Designing a nanobody against an outer membrane protein chaperone

The target is an outer membrane protein chaperone from Pseudomonadota, possibly just one domain of it.

Target sequence: MAAQKKLEREFAARQQDLQKLAKQARDLQSQLDKDGVTMSDSERKNKERELGNHSRELQRKEREFREDLNLRRNEELGQIQERARKTIQDIARSEKFDLIVEQAVFVDSKIDITDRVMKALGGK

Starting nanobody: QVQLVESVGGLVQPGDSLRLSCAASGPNFRFYEMAWFRQVPGKEREFVSHIDLFGRENYADSVEGRFTISRDSAKRTVYLQMNTLAPEDTAAYYCAAVAYAGDSYDRPSAYDSWGQGTLVTVSS

This is the structural model for those sequences.
């Protein structure tokens, strides 16, 4: 919960800026579509150049945003996995299990520790 | 992954409008690409519309100009406004989500979260 809100805050402003830039590119394209046949060759070529420059810059920034977001998500997942591993180890030591498995063909509810692990992770 | 629930569809007459909504639950809805697909029995799911996380919209040729996709991050909801409905629009409509679709936004295989579907019937 808190990690989700932190990630959202970190990236919301960048996303809003990129949404503005994307709208500007759409507006330029619409202007070319609407008025392109009545423009002079010089004016049309300038607008096409401007759109191209804008689109390339936007693509770079969008790629950076996605890469940064993916990196941040992977860091959070790794932290959650490490906490889960330590929680499982703590349960194994306190209850003196010799082995804990992640997947089984069948597990009796009285030896299934999934709920206890989830509860302990929520407390950390 | 997000969990997705579509609004109740309906029975309408040709020329009518209908607005579908898709409520999302789960982390970071703001950073998911969203789409609508539709399916007629016996056929594969057909692309209808897509919106990326930067506000760019894509439409199938058969619906462009008549349908509009939008999203409201505060309400965690994506919408499909369907205008000028025709009998050919009769289908089960599904909303879908993915962290990144890229150039595959029009392919069902790009999406990892799906709603249950909602039936829209346009009388003949």
């Amino acid at each position: 919960m808190a990690a989700q809100k932190k990630l959202e805050r970190e990236f919301a402003a960048r996303q809003q800026d990129l949404q503005k830039l994307a709208k500007q590119a759409r507006d330029l394209q619409s202007q070319l579509d609407k008025d392109g046949v009545t423009m002079s060759d010089s004016e049309r070529k300038n607008k096409e150049r401007e759109l191209g420059n804008h689109s390339r810059e936007l693509q770079r920034k969008e790629r950076e945003f996605r890469e940064d977001l993916n990196l941040r998500r992977n860091e959070e997942l790794g932290q959650i996995q490490e906490r889960a591993r330590k929680t499982i180890q703590d349960i194994a030591r306190s209850e003196k299990f010799d082995l804990i498995v992640e997947q089984a063909v069948f597990v009796d509810s009285k030896i299934d520790i999934t709920d206890r692990v989830m509860k302990a992770l929520g407390g950390k | 992954q997000v969990q997705l629930v579509e609004s109740v569809g309906g029975l309408v007459q040709p020329g009518d409008s209908l607005r579908l909504s898709c409520a999302a639950s789960g982390p970071n809805f703001r950073f998911y690409e969203m789409a609508w697909f539709r399916q007629v029995p016996g056929k594969e799911r057909e692309f209808v519309s897509h919106i990326d996380l930067f506000g760019r919209e894509n439409y199938a040729d058969s619906v462009e100009g008549r349908f509009t996709i939008s999203r409201d991050s505060a309400k965690r909801t994506v919408y499909l406004q369907m205008n000028t409905l025709a009998p050919e629009d009769t289908a089960a409509y599904y909303c879908a989500a993915v962290a990144y679709a890229g150039d595959s936004y029009d392919r069902p295989s790009a999406y990892d979260s799906w709603g249950q579907g909602t039936l829209v019937t346009v009388s003949s």

The site is a helical surface where the target's hydrophobic L18, F65 and L69 lie among polar Q15 and Q19 and charged E8, E62 and R66. The nanobody binder meets it with CDR1, CDR2 and CDR3. Numbering is sequential along each chain, not by an antibody scheme. All structures and binding outcomes here are predictions, with no affinity measurements behind them. Each step mutates the parent, the best binder so far.

Problem 1. In CDR3, the binder's Y100 rests against the target's R66. What does Y100W do?

Solution. Predicted binding is about the same, and the parent stays. Tryptophan also rests on R66, suggesting that either aromatic ring can lie against this arginine.

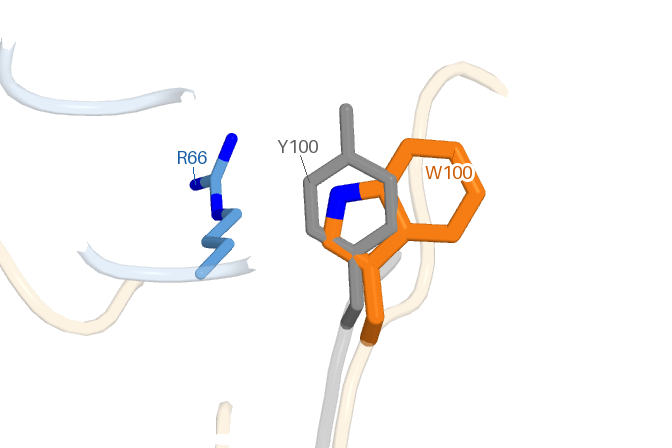
Y100W beside target R66, with the old side chain gray, the new one orange and target residues blue. Throughout, dashed lines are the polar contacts of just the one model drawn; some don't hold up in repeat predictions, and the text doesn't count them.

Problem 2. The binder's R30, in CDR1, forms a salt bridge with target E8, contacts A12 and hydrogen-bonds to Q15. How does R30S fare?

Solution. The modelled interaction gets weaker, so R30 stays. Serine keeps only a backbone hydrogen bond to Q15, although binder F31 gains contact with target L7. Short and uncharged, serine probably cannot replace arginine's reach toward E8.

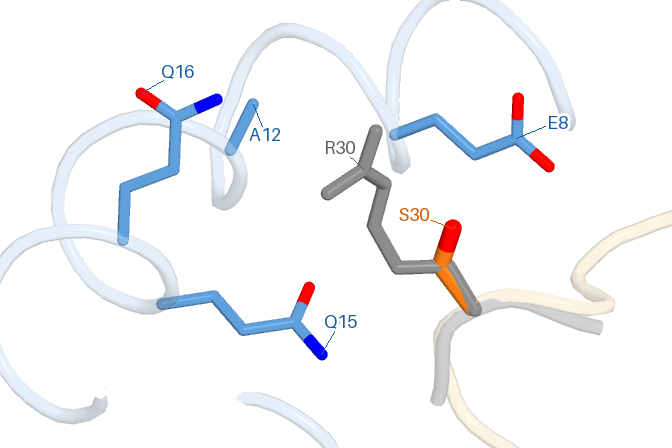
R30S with target E8, A12, Q15 and Q16.

Problem 3. In CDR2, binder R56 pairs with target E62 but also sits near the positive R66. What follows from R56W?

Solution. Predicted binding is stronger, and this becomes the parent. Tryptophan lies against target A22 and R26 and hydrogen-bonds to E62. Target R66 gains a salt bridge with binder D52 and contact with binder F54. Added packing and relief from charge repulsion probably outweigh the lost salt bridge to E62.

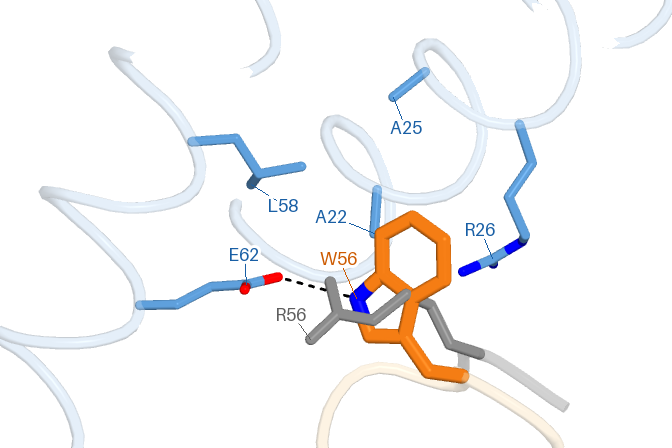
R56W with target A22, R26, L58 and E62.

Problem 4. The binder's G55, in CDR2, only grazes target R26. What happens with G55L?

Solution. It comes out far behind in the prediction and is dropped. The variant has no reliable placement on the target, so contacts cannot explain the loss.

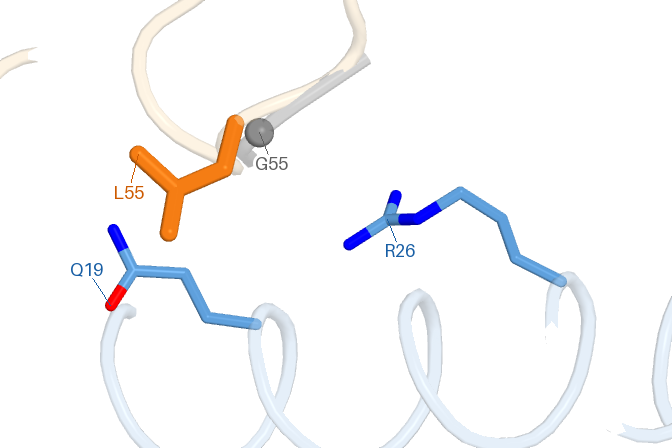
G55L overlaid on the parent's pose, with target Q19 and R26.

Problem 5. Binder N28, in CDR1, lightly brushes target Q4, L7 and E8. What is the effect of N28Q?

Solution. Predicted binding is far weaker, with no dependable pose, and N28 stays. Such light contacts do not account for this; asparagine may help shape the loop.

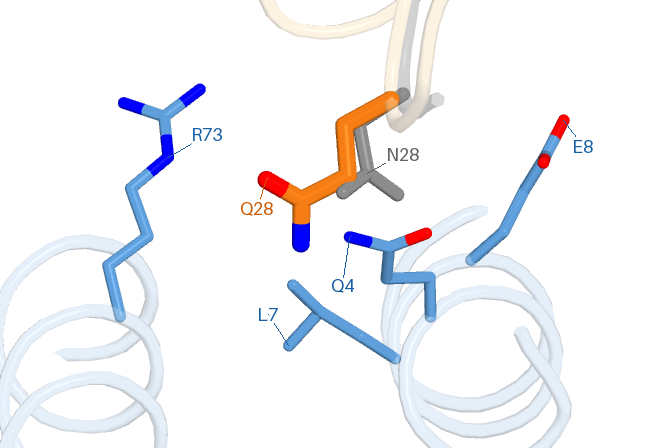
N28Q overlaid on the parent's pose, with target Q4, L7 and E8.

Problem 6. Binder P27 touches target Q4, and E33 pairs with R66. Binder F31 nestles among target L7, F11, F65 and L69, and F54 against L18, E62, F65 and R66. How do P27E, F31V, E33S and F54R fare together?

Solution. The modelled interaction gets much weaker and its geometry uncertain, so the parent stands. Losing both rings and a salt bridge is a plausible cause, but no mutation is isolated.

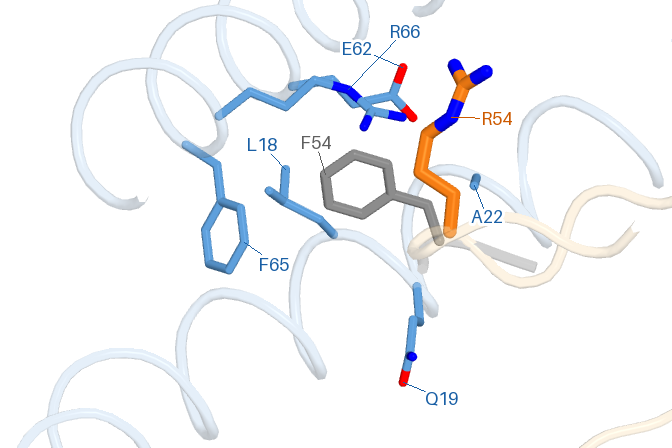
F54R overlaid on the parent's pose, with target L18, E62, F65 and R66.

Problem 7. Binder G55 still just skims target R26. What about G55V?

Solution. Valine falls far behind in the prediction, with no settled pose, and is discarded. Like step 4, this hints that the loop in this parent accommodates a side chain here poorly.

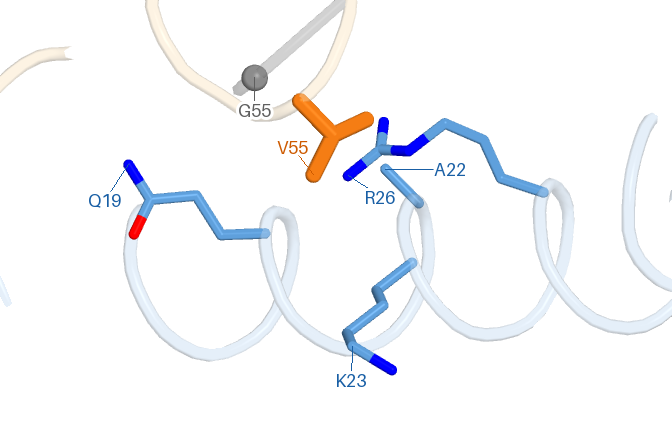
G55V overlaid on the parent's pose, with target Q19, A22 and R26.

Problem 8. Binder G55 grazes target R26 and Y100 leans on R66, while A101 and S104 in CDR3 make no lasting contact. What comes of combining G55L, Y100W, A101P and S104D?

Solution. The combination comes out ahead in the prediction, and all four mutations carry forward. L55 contacts target Q19, W100 rests on R66, and P101 and D104 still lack a stable contact. G55L alone lost heavily on this same parent, so its effect depends on context. Proline may stiffen CDR3, but the contacts do not explain the gain, and no single mutation earns the credit.

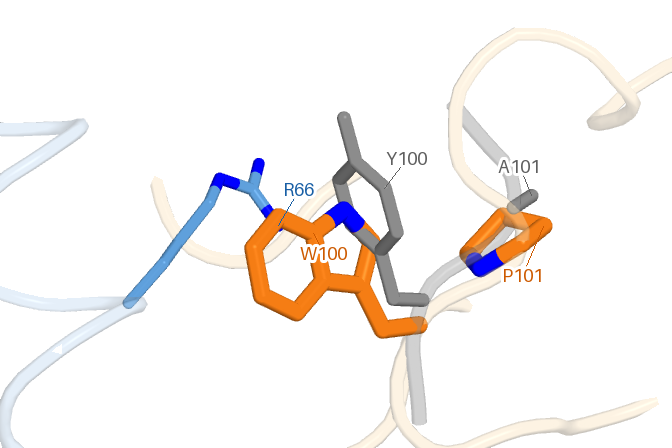
Y100W and A101P with target R66.

Problem 9. Binder R30 pairs with target E8, touches A12 and makes a backbone hydrogen bond to Q15. How does R30Y compare?

Solution. Predicted binding is much weaker, no pose is trustworthy, and R30 remains. With both small serine and bulky tyrosine losing, arginine's charge and flexible reach are probably what matter.

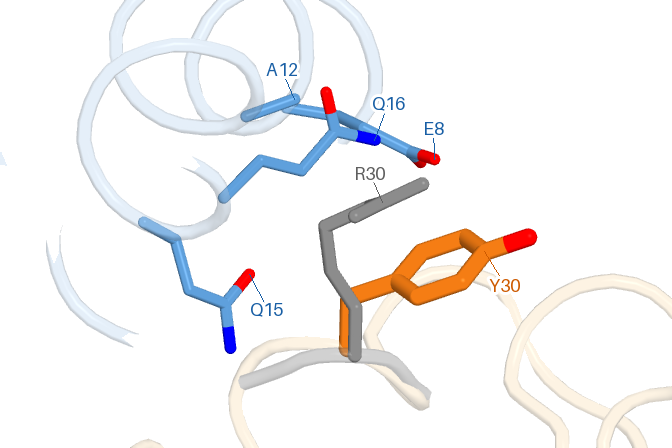
R30Y overlaid on the parent's pose, with target E8, A12 and Q15.

Problem 10. Binder N28 now touches target Q4, F31 and F54 flank F65, and W56 contacts A22, R26 and E62. What do N28Y, F31I, F54L and W56F do?

Solution. This set lands far behind in the prediction, without a clear pose, and is dropped. The smaller side chains at 31, 54 and 56 may cover the helices poorly, though their effects cannot be separated from each other or from N28Y.

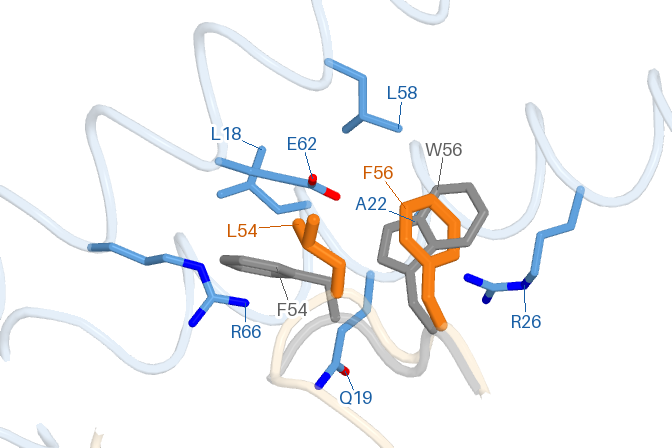
F54L and W56F overlaid on the parent's pose, with target L18, A22, R26 and E62.

Problem 11. Binder F31 and F54 both contact target F65, D52 pairs with R66, and L55 touches Q19. What results from F31L, D52G, F54I and L55I?

Solution. The modelled interaction gets far weaker, and the parent is kept. L31 still touches target E8 and L69 but loses L7, F11, Q15 and F65. G52 gives up the salt bridge, I54 loses F65 and R66, and I55 moves to A22 and L58. The CDR2 backbone trades hydrogen bonds with Q15 and Q19 for bonds with E62. The loop appears to shift, and these new bonds seem not to repay the combined losses.

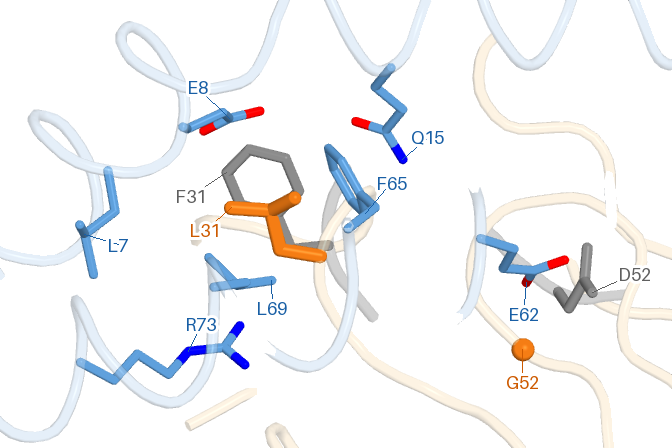
F31L and D52G with target L7, E62, F65 and L69.

Problem 12. Binder W100 lies against target R66. What does W100K do?

Solution. Predicted binding is far weaker, with no reliable pose, so W100 stays. Lysine probably brings repulsion with R66 while removing the flat surface that tyrosine and tryptophan offer.

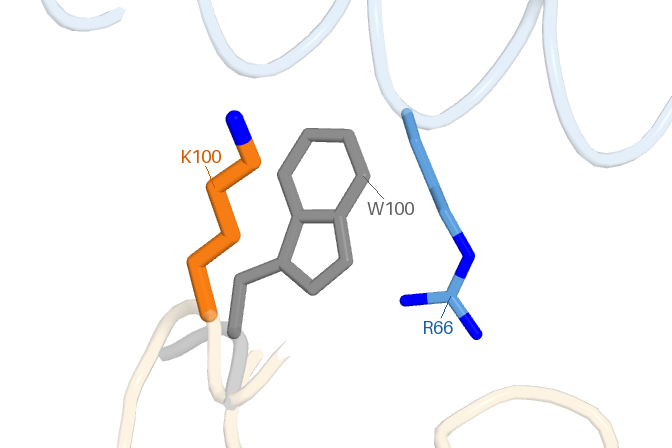
W100K overlaid on the parent's pose, with target R66.

Problem 13. Binder F31 sits against target F11, F65 and L69, E33 pairs with R66, L55 touches Q19, and A99 in CDR3 brushes R73. How do F31Q, E33P, L55V and A99I fare?

Solution. They come out far behind in the prediction, the placement is unresolved, and none is kept. Polar glutamine may suit the hydrophobic patch poorly, and proline removes a charge partner for R66, but neither is tested alone.

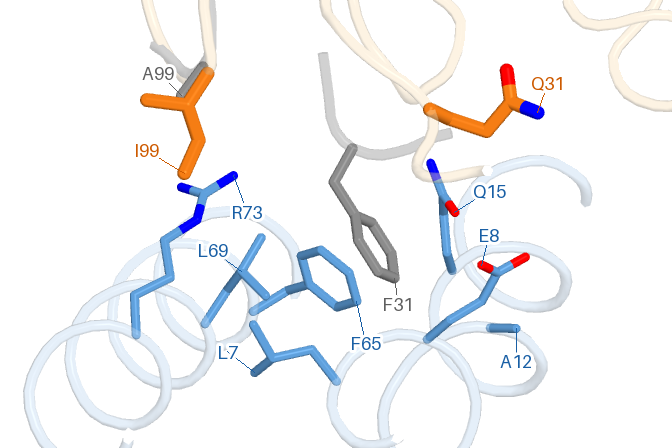
F31Q and A99I overlaid on the parent's pose, with target L7, F65, L69 and R73.

Problem 14. Binder P27 contacts target Q4, F54 lies against L18 and F65, L55 meets Q19, and W100 meets R66. What happens with P27T, F54L, L55M and W100M?

Solution. The modelled interaction gets much weaker, no dependable pose emerges, and the parent holds. Two aromatic contacts are replaced at once, a possible cause that this step cannot isolate.

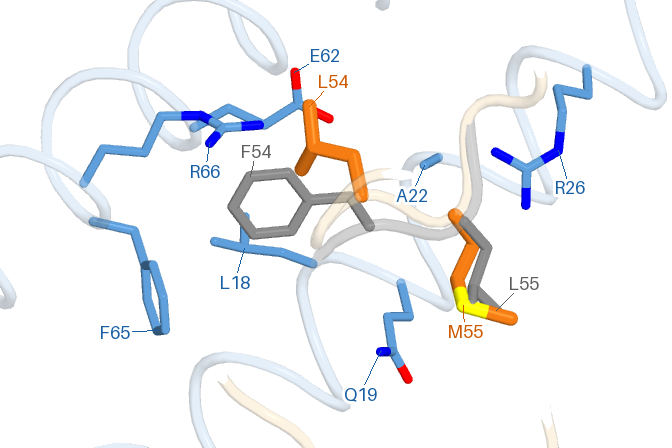
F54L and L55M overlaid on the parent's pose, with target L18, Q19, E62 and F65.

Problem 15. Binder F54 contacts target L18, E62, F65 and R66, and its backbone hydrogen-bonds to R26. What does F54L do alone?

Solution. Predicted binding is far weaker and the pose uncertain, so F54 stays. Hydrophobicity alone seems insufficient; the ring's size and flatness probably matter. This mutation could by itself account for the losses in steps 10 and 14, without clearing its companions there.

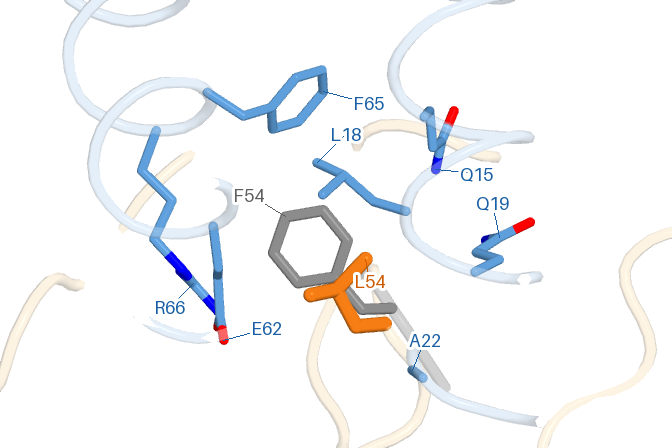
F54L with target L18, E62, F65 and R66.

Problem 16. Binder N28 touches target Q4, F31 covers the patch around F11 and F65, W56 contacts A22, R26 and E62, and W100 rests on R66. What follows from N28T, F31L, W56R and W100E?

Solution. The variant comes out behind in the prediction and is set aside. T28 keeps Q4, but L31 loses F11, Q15 and F65. R56 pairs with E62 while giving up A22 and R26. E100 forms no salt bridge with R66, only skimming N70, R73 and N74, and binder R30 loses its bridge to E8. Reduced packing probably contributes, though the blame cannot be divided.

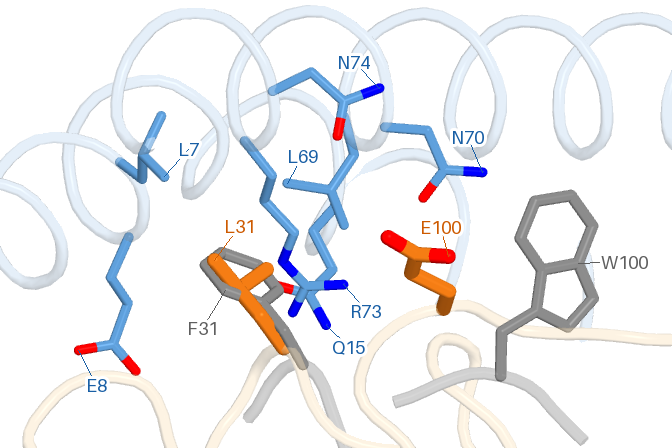
F31L and W100E with target L7, L69, N70 and R73.

The best design is that of step 8, carrying G55L, R56W, Y100W, A101P and S104D. Its predicted binding is far stronger than the starting nanobody's, and its modelled interface is moderately confident.

Final nanobody: QVQLVESVGGLVQPGDSLRLSCAASGPNFRFYEMAWFRQVPGKEREFVSHIDLFLWENYADSVEGRFTISRDSAKRTVYLQMNTLAPEDTAAYYCAAVAWPGDDYDRPSAYDSWGQGTLVTVSS

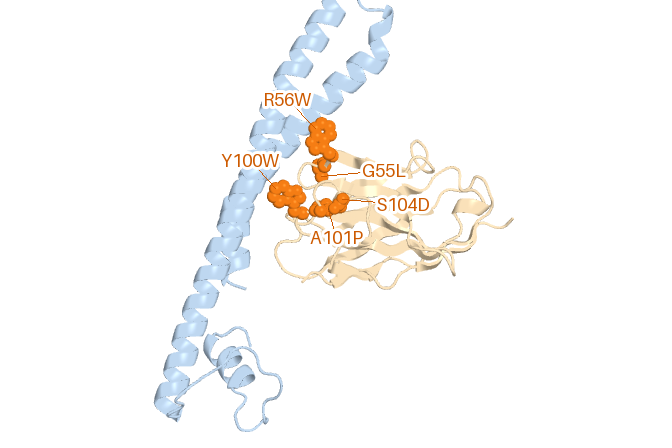
The final complex, with the target pale blue, the binder pale orange and side chains that differ from the start as orange spheres.

The predictions favor aromatic side chains against these helices: F54 over the target's L18 and F65, W56 against A22 and R26, and tyrosine or tryptophan at binder position 100 against R66. F31 spans the target's L7, F11, F65 and L69, although it is only ever changed alongside other residues. Around these rings, the favored design matches charges, with binder R30 meeting target E8 and binder E33 and D52 meeting R66.

The predictions argue against positive side chains near the target's R66, leucine at binder position 54, serine or tyrosine at 30, and glutamine at 28. At position 55 they favor leucine only together with the CDR3 mutations, and disfavor leucine or valine introduced alone.